Side-chain replacements in a nanobody against a Flavobacteriaceae sigma factor

The target is a sigma-70 family RNA polymerase sigma factor from Flavobacteriaceae, or possibly one domain of it. The site is helical, with hydrophobic side chains among polar and acidic ones.

Target sequence: MSREKSLLEQIQSGDQRVIEEVYILYKKDFVAYASRFSVNDEDVVDIYQDSIIVLYENIISGKLVSLTSSLKTYLFAIGKYKIYNSLKIKATTKERFSDYEFLFKEDNEEDFLLKEENIEKVQKGYQGLGTRCQEVLKMFYYENLSIEEIKNRLNYTSKDVVKSQKSRCIKQLKEIVLKLR

Starting nanobody: QVQLVESGGGLVQAGGSLRLSCAASGRPFILYAMGWFRQAQGKEREFVATIKNFDKRTYYTNSVKGRFTISRDDATNTVYLQMNSLKPEDTAIYYCAALYRRRSGSLSDPDIYDYWGQGTQVTVSS

This is the structural model for those sequences.
Amino acid sequence: MSREKSLLEQIQSGDQRVIEEVYILYKKDFVAYASRFSVNDEDVVDIYQDSIIVLYENIISGKLVSLTSSLKTYLFAIGKYKIYNSLKIKATTKERFSDYEFLFKEDNEEDFLLKEENIEKVQKGYQGLGTRCQEVLKMFYYENLSIEEIKNRLNYTSKDVVKSQKSRCIKQLKEIVLKLR
Amino acid sequence: QVQLVESGGGLVQAGGSLRLSCAASGRPFILYAMGWFRQAQGKEREFVATIKNFDKRTYYTNSVKGRFTISRDDATNTVYLQMNSLKPEDTAIYYCAALYRRRSGSLSDPDIYDYWGQGTQVTVSS
């Protein structure tokens, strides 16, 4: 959408107040997006504010020169990474709960792909994935569907098959991203 | 690079009022949470108040609640500390601080703040 490209260009040209427009534009959607995670409301707002700051820094430092996806998608990728880190810290500073077990099982490969410095490369590498991998990763990471929902939408026989497919797709994506350097 | 410049300190009688100002320059002011800390002679720097960016939530140490008000003017890139009903124990050097990217730890912890002013002396006589 040309509005999002215009906002990016305005920030790049030094219009510092535009970042407040971006903040207002996506706050409601981010709070709704974050509702499926076990993060309290005040922490969600703080994470969103921090994500806006990271977005601004990536724009002014030149790490984000152009969008391969929407500005919203890029911002939410930053925010999802910060939500995951908040949940991992919560699990490690308190007695572990089964609700957080998935974070520890995915630390090495997913952690790499969710890092803010890799977001643009991940978006580029995504385009190099096969169609099924694109569908699975899009549904899981951008549409925020559960493993069960993905199983039903793509007619997989079990949740374990979906998890295995996702793991293979993440590994392929990491390999592509590493080659972009 | 962020620069913070405090002003408005001075000598005041107990029960009086002062308004401290802190002008910020460098990165967009809307991106900073802004705080005030103070350091009395022989003591460690202690938290006074913080005002968050964007939504302007405010936080105060208990000893100043009801007497001090932190505010910010995003149009002039300035944070204020209105200090009323001043007591001799409020005597200290008051420092403006900015928090840009750090959310871990308490807002009362000076170690999480990224940038500091040079300080302004407030002296409250009895």

Numbering is sequential along each chain, with no antibody scheme. All structures and binding effects here are calculated, and none has been measured. Each mutant is made from, and compared with, the best design so far, called the working design. Replacements are always in the nanobody.

The first mutant is p.Ile30Ser in CDR1, where isoleucine grazes target Ile19. Predicted binding is unchanged, and the working design stays. Serine hydrogen-bonds to target Glu20, perhaps an even trade for a marginal hydrophobic contact.

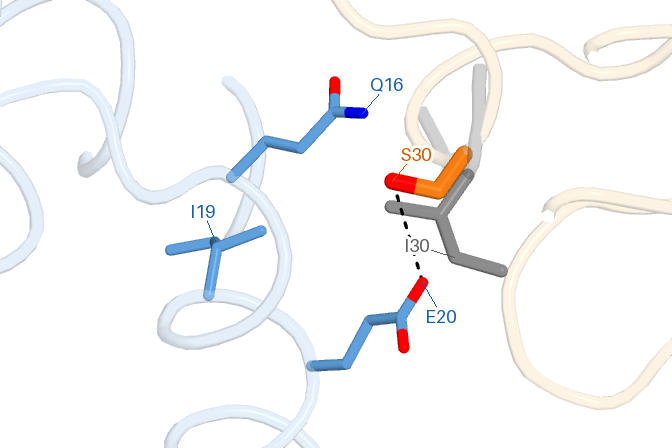
p.Ile30Ser near target Gln16, Ile19 and Glu20, with the old side chain gray, the new one orange and target residues blue. Here and below, any dashes link polar atoms that lie close in one sampled model; the text goes by what most predictions agree on, which may be fewer bonds.

Next come p.Arg27Gly in CDR1 and p.Arg57Gly in CDR2. Arg27 forms a salt bridge with target Glu57, and Arg57 with target Glu42 and Asp46. The predicted effect is neutral, so neither is kept. Those bridges vanish, while nanobody Arg102 picks up target Asp46. That may compensate, or the bridges may be worth little, as is common in exposed positions.

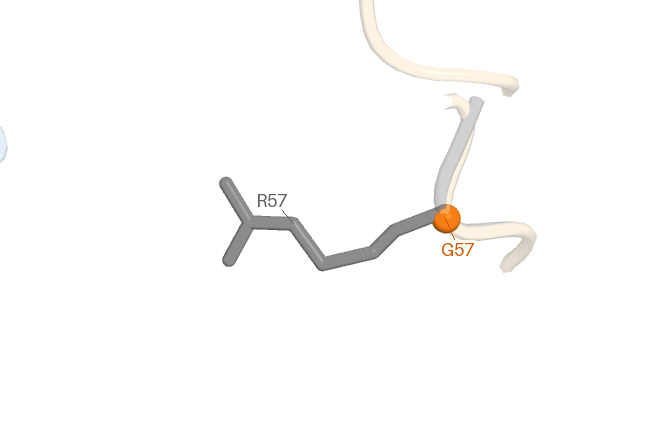
p.Arg57Gly, with the old binder laid onto the new pose and no target residue close enough to draw.

Another mutant pairs p.Tyr59Arg in CDR2 with p.Arg101Pro in CDR3. Tyr59 hydrogen-bonds to target Glu42, and Arg101 makes a salt bridge with target Glu57. The calculation has no preference, and the working design stands. Arg59 finds no steady partner, while Pro101 rests on target Ile53, possibly offsetting the lost polar contacts.

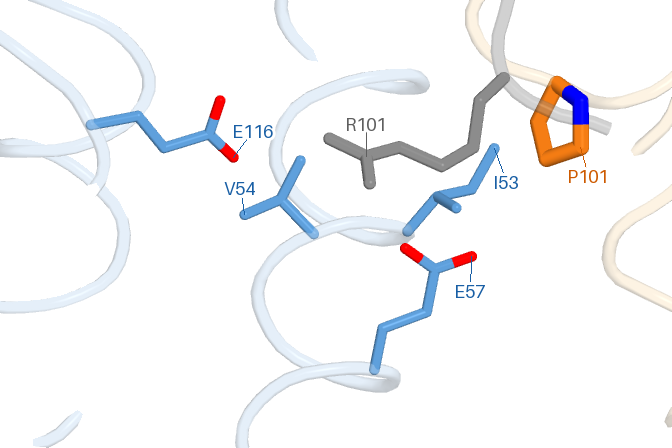
p.Arg101Pro with target Ile53, Val54, Glu57 and Glu116.

In CDR1, p.Leu31Ala shortens a side chain lying against target Ile19, Ile53 and Tyr56. Predicted binding is unchanged, and leucine stays. Alanine only brushes Ile53, but nanobody Arg102 gains polar contacts with target Asp43 and Asp50, which could mask the lost packing.

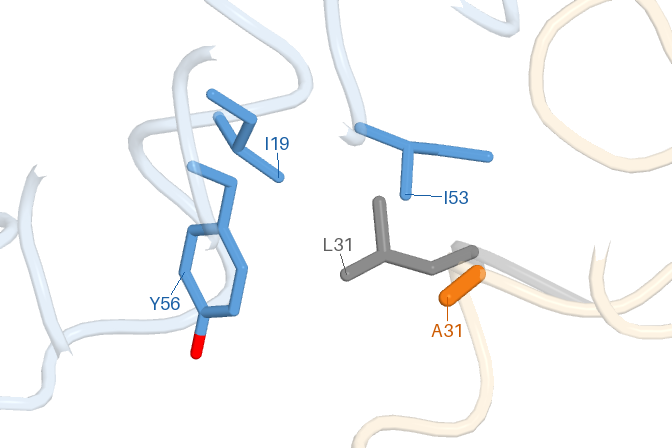
p.Leu31Ala with target Ile19, Ile53 and Tyr56.

On its own, p.Arg57Val replaces the arginine paired with target Glu42 and Asp46. It performs about like the working design in silico and is not adopted. Valine makes no lasting contact, again suggesting that these bridges are dispensable here.

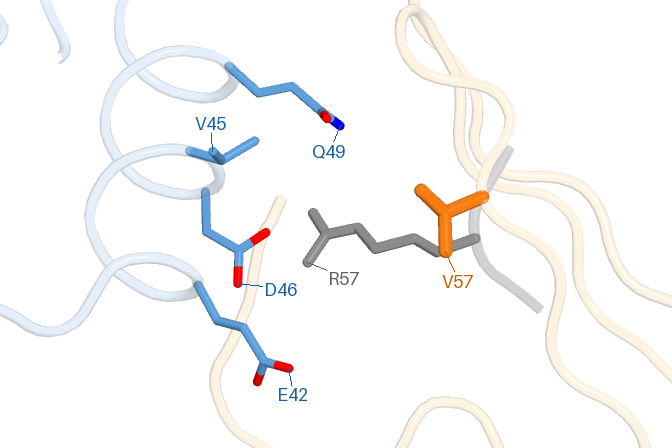
p.Arg57Val with target Glu42, Val45, Asp46 and Gln49.

With p.Arg101Gln, a neutral amide replaces the CDR3 arginine bridging to target Glu57. Predicted binding is improved, and this becomes the working design. Gln101 hydrogen-bonds to target Gln49 and lies against Ile53, which nanobody Phe54 and Arg102 now also contact. The gain plausibly comes from the loops settling around this hydrophobic residue.

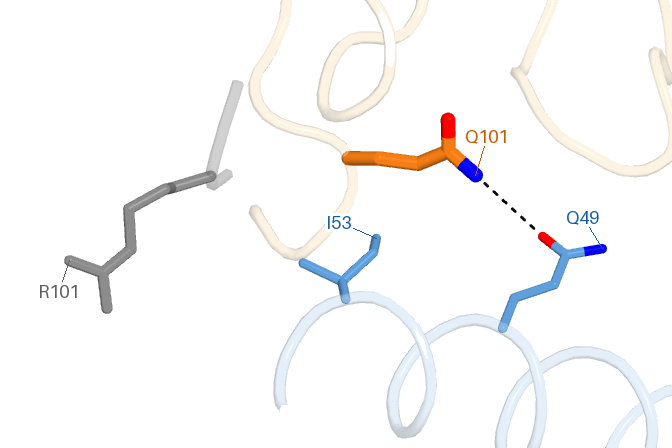
p.Arg101Gln with target Gln49 and Ile53, the old binder laid onto the new pose.

The next mutant combines p.Arg57Ser and p.Arg102Asn. Arg57 bridges to target Glu42 and Asp46. Arg102, in CDR3, pairs with target Asp50 and lies along Ile53 and Val54, though near the like-charged Lys82. The mutant is disfavored by the calculation and dropped. Ser57 has no stable contact, and Asn102 hydrogen-bonds to target Gln49 while nanobody Gln101 loses that bond. Since earlier replacements of Arg57 are tolerated, losing Arg102's charge and reach is the likelier cause, though it is not tested alone.

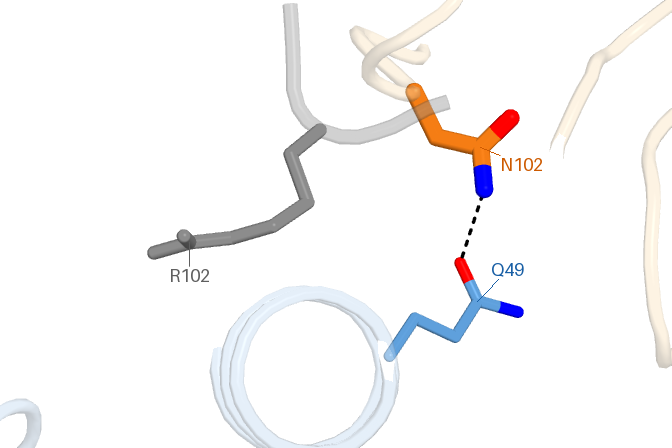
p.Arg102Asn with target Gln49, the old binder laid onto the new pose.

Back in CDR1, p.Phe29Tyr comes with p.Leu31Phe. Phe29 skims target Gln16, and Leu31 sits on target Ile53 and Tyr56. The predicted effect is negative, so both are discarded. Tyr29 still only skims Gln16. Phe31 adds target Ile19, but nanobody Phe54 loses Ile53. The larger ring may disturb neighboring packing, although the tyrosine could also be responsible.

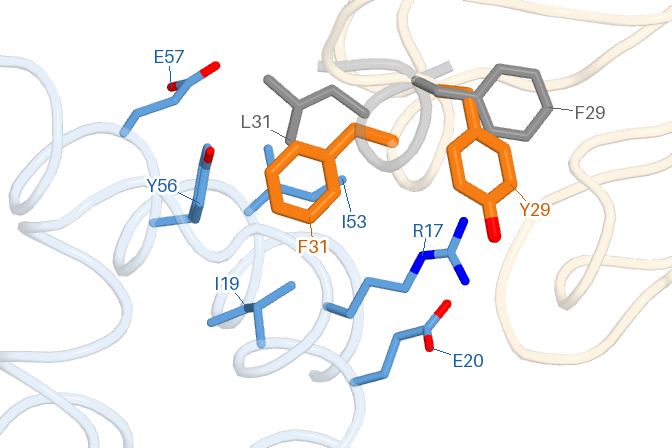
p.Leu31Phe and p.Phe29Tyr with target Arg17, Ile19, Glu20, Ile53, Tyr56 and Glu57.

In CDR2, p.Phe54Met is paired with p.Asp55Ser. Phe54 nestles among target Glu20, Tyr23, Gln49, Ile52 and Ile53, while Asp55 hydrogen-bonds to Gln49. This mutant underperforms in silico and is set aside. The pose shifts, Met54 retains only Tyr23, and Ser55 just reaches target Val45. Flexible methionine probably fills this surface less well than a flat ring, but the two replacements cannot be separated.

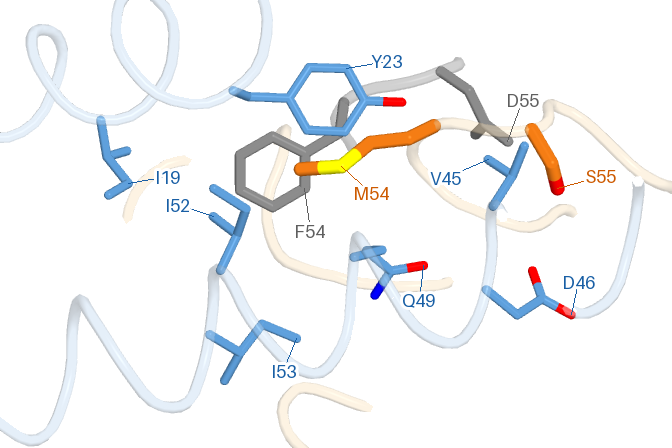
p.Phe54Met and p.Asp55Ser with target Ile19, Tyr23, Val45, Asp46, Gln49, Ile52 and Ile53.

Now p.Ile30Ser returns, in a background where Ile30 contacts target Ile19, Glu20 and Tyr56. Predicted binding is unchanged, and the working design remains. Serine hydrogen-bonds to Glu20 and the backbone of nanobody Phe29 to target Gln16, apparently balancing the lost packing.

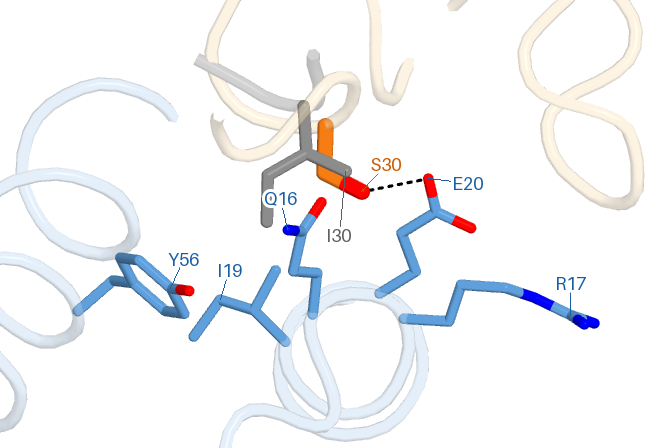
p.Ile30Ser with target Gln16, Arg17, Ile19, Glu20 and Tyr56.

The same p.Ile30Ser is then combined with p.Asn53Arg in CDR2, where asparagine has only glancing contact with target Glu20 and Gln49. The calculation favors the pair, and both enter the working design. Ser30 hydrogen-bonds to target Gln16 and Glu20. Arg53 bridges to target Asp50, lies across Ile53 and bonds through its backbone to Gln49. Nanobody Gln101 gives up Gln49 and its packing on Ile53, and Arg102 switches from Asp50 to Asp46. As serine alone is neutral, the gain probably comes from arginine, whose long chain and positive tip suit a hydrophobic residue beside an acid.

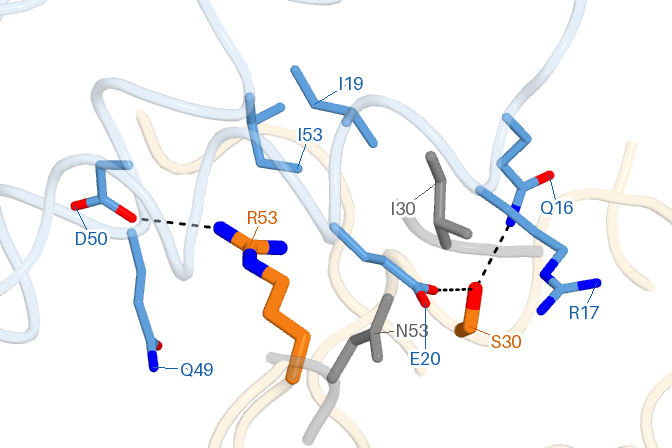
p.Ile30Ser and p.Asn53Arg with target Gln16, Arg17, Ile19, Glu20, Gln49, Asp50 and Ile53.

Next are p.Pro28Thr in CDR1 and p.Tyr59Ile in CDR2. Pro28 leans on target Gln16, and Tyr59 by now has no steady partner. The predicted effect is positive, and both carry forward. Thr28 keeps the packing and adds a backbone hydrogen bond to Gln16, Ile59 stays free of the target, and nanobody Arg102 returns from Asp46 to Asp50. Unlike proline, threonine has a backbone NH to donate, which may help, but neither replacement is isolated.

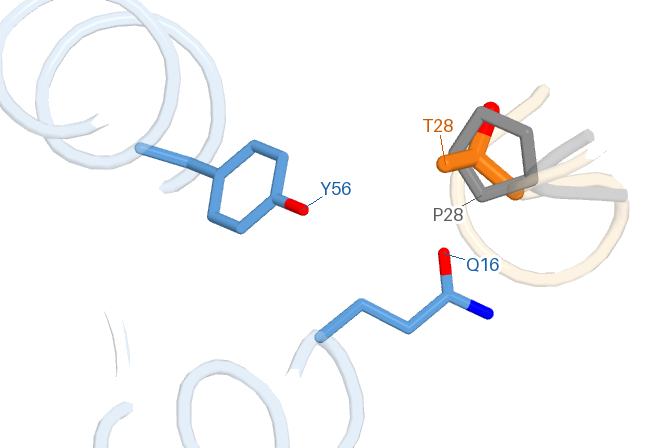
p.Pro28Thr with target Gln16 and Tyr56.

The replacement p.Arg53Leu changes the arginine that engages target Gln49, Asp50 and Ile53. Predicted binding is sharply reduced, and arginine stays. The mutant cannot be placed reliably on the target, so its contacts are unknown. Presumably a branched hydrocarbon is a poor neighbor for Asp50, whereas arginine pairs with it and the earlier asparagine is at least polar.

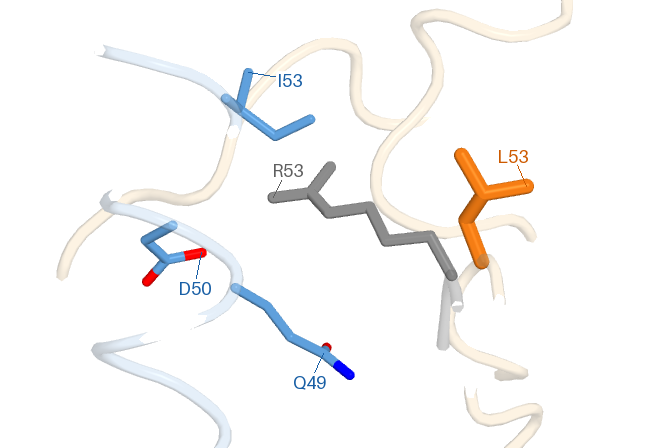
p.Arg53Leu laid onto the earlier design's pose, with target Gln49, Asp50 and Ile53.

In CDR3, p.Gln101Asp replaces a glutamine that now only brushes target Ile53, Val54 and Glu57. It is strongly disfavored by the calculation and rejected. Asp101 holds no steady contact, and nanobody Arg102 loses its bridge to target Asp50. Repulsion from the acidic surface is a likely reason, since neutral and positive residues are tolerated here.

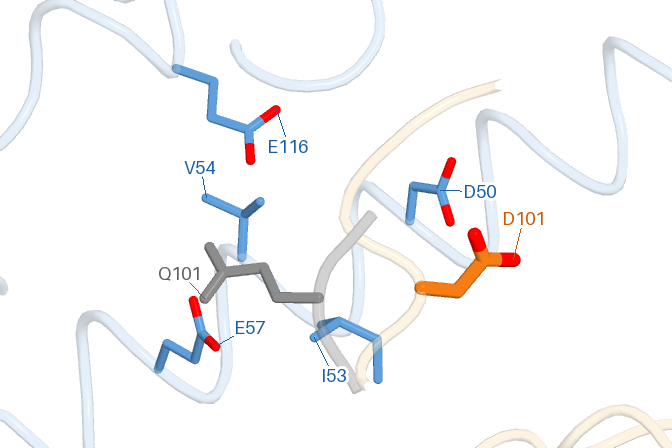
p.Gln101Asp with target Asp50, Ile53, Val54, Glu57 and Glu116.

At the same lightly engaged glutamine, p.Gln101Arg restores the original residue. Predicted binding is unchanged, so glutamine is retained. Arg101 rests on target Val54 and bridges to Glu116, with no net benefit. Glutamine's earlier advantage seems to depend on context, perhaps because nanobody Arg53 has taken over its contacts with target Gln49 and Ile53.

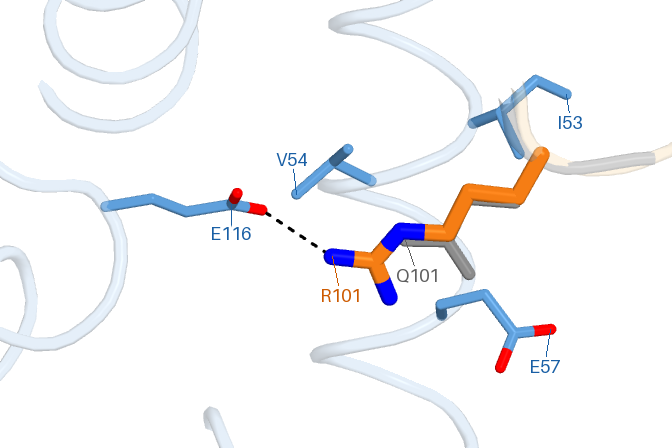
p.Gln101Arg with target Ile53, Val54, Glu57 and Glu116.

The best design overall carries p.Pro28Thr, p.Ile30Ser, p.Asn53Arg, p.Tyr59Ile and p.Arg101Gln. It far outperforms the start in silico, with a moderately confident predicted interface.

Final nanobody: QVQLVESGGGLVQAGGSLRLSCAASGRTFSLYAMGWFRQAQGKEREFVATIKRFDKRTIYTNSVKGRFTISRDDATNTVYLQMNSLKPEDTAIYYCAALYQRRSGSLSDPDIYDYWGQGTQVTVSS

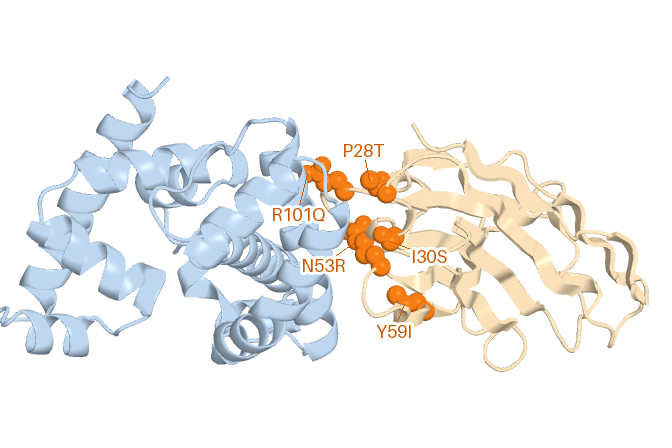
The whole final complex, with the target pale blue, the nanobody pale orange and side chains that differ from the start as orange spheres.

The predictions favor a binder that covers target Ile53 while pairing with neighboring Asp50. Nanobody Arg53 does both and has the clearest support, with Arg102 also meeting Asp50. Around them, the favored design keeps an aromatic Phe54 against target Tyr23, Ile52 and Ile53, and a moderate-sized Leu31 against Ile19, Ile53 and Tyr56. Nanobody Tyr100 on target Ile53 and Glu57, and Lys52 on Asp46, contribute contacts but are never varied. Small polar residues at nanobody positions 28 and 30 suit target Gln16 and Glu20, though serine alone brings no predicted gain.

Positive charge is not rewarded everywhere, as the bridges from nanobody positions 27, 57 and 101 appear expendable. The calculation argues most strongly against leucine at 53 and an acid at 101. On the weaker evidence of paired replacements, it also discourages shortening Arg102, enlarging Leu31 or giving up the ring of Phe54.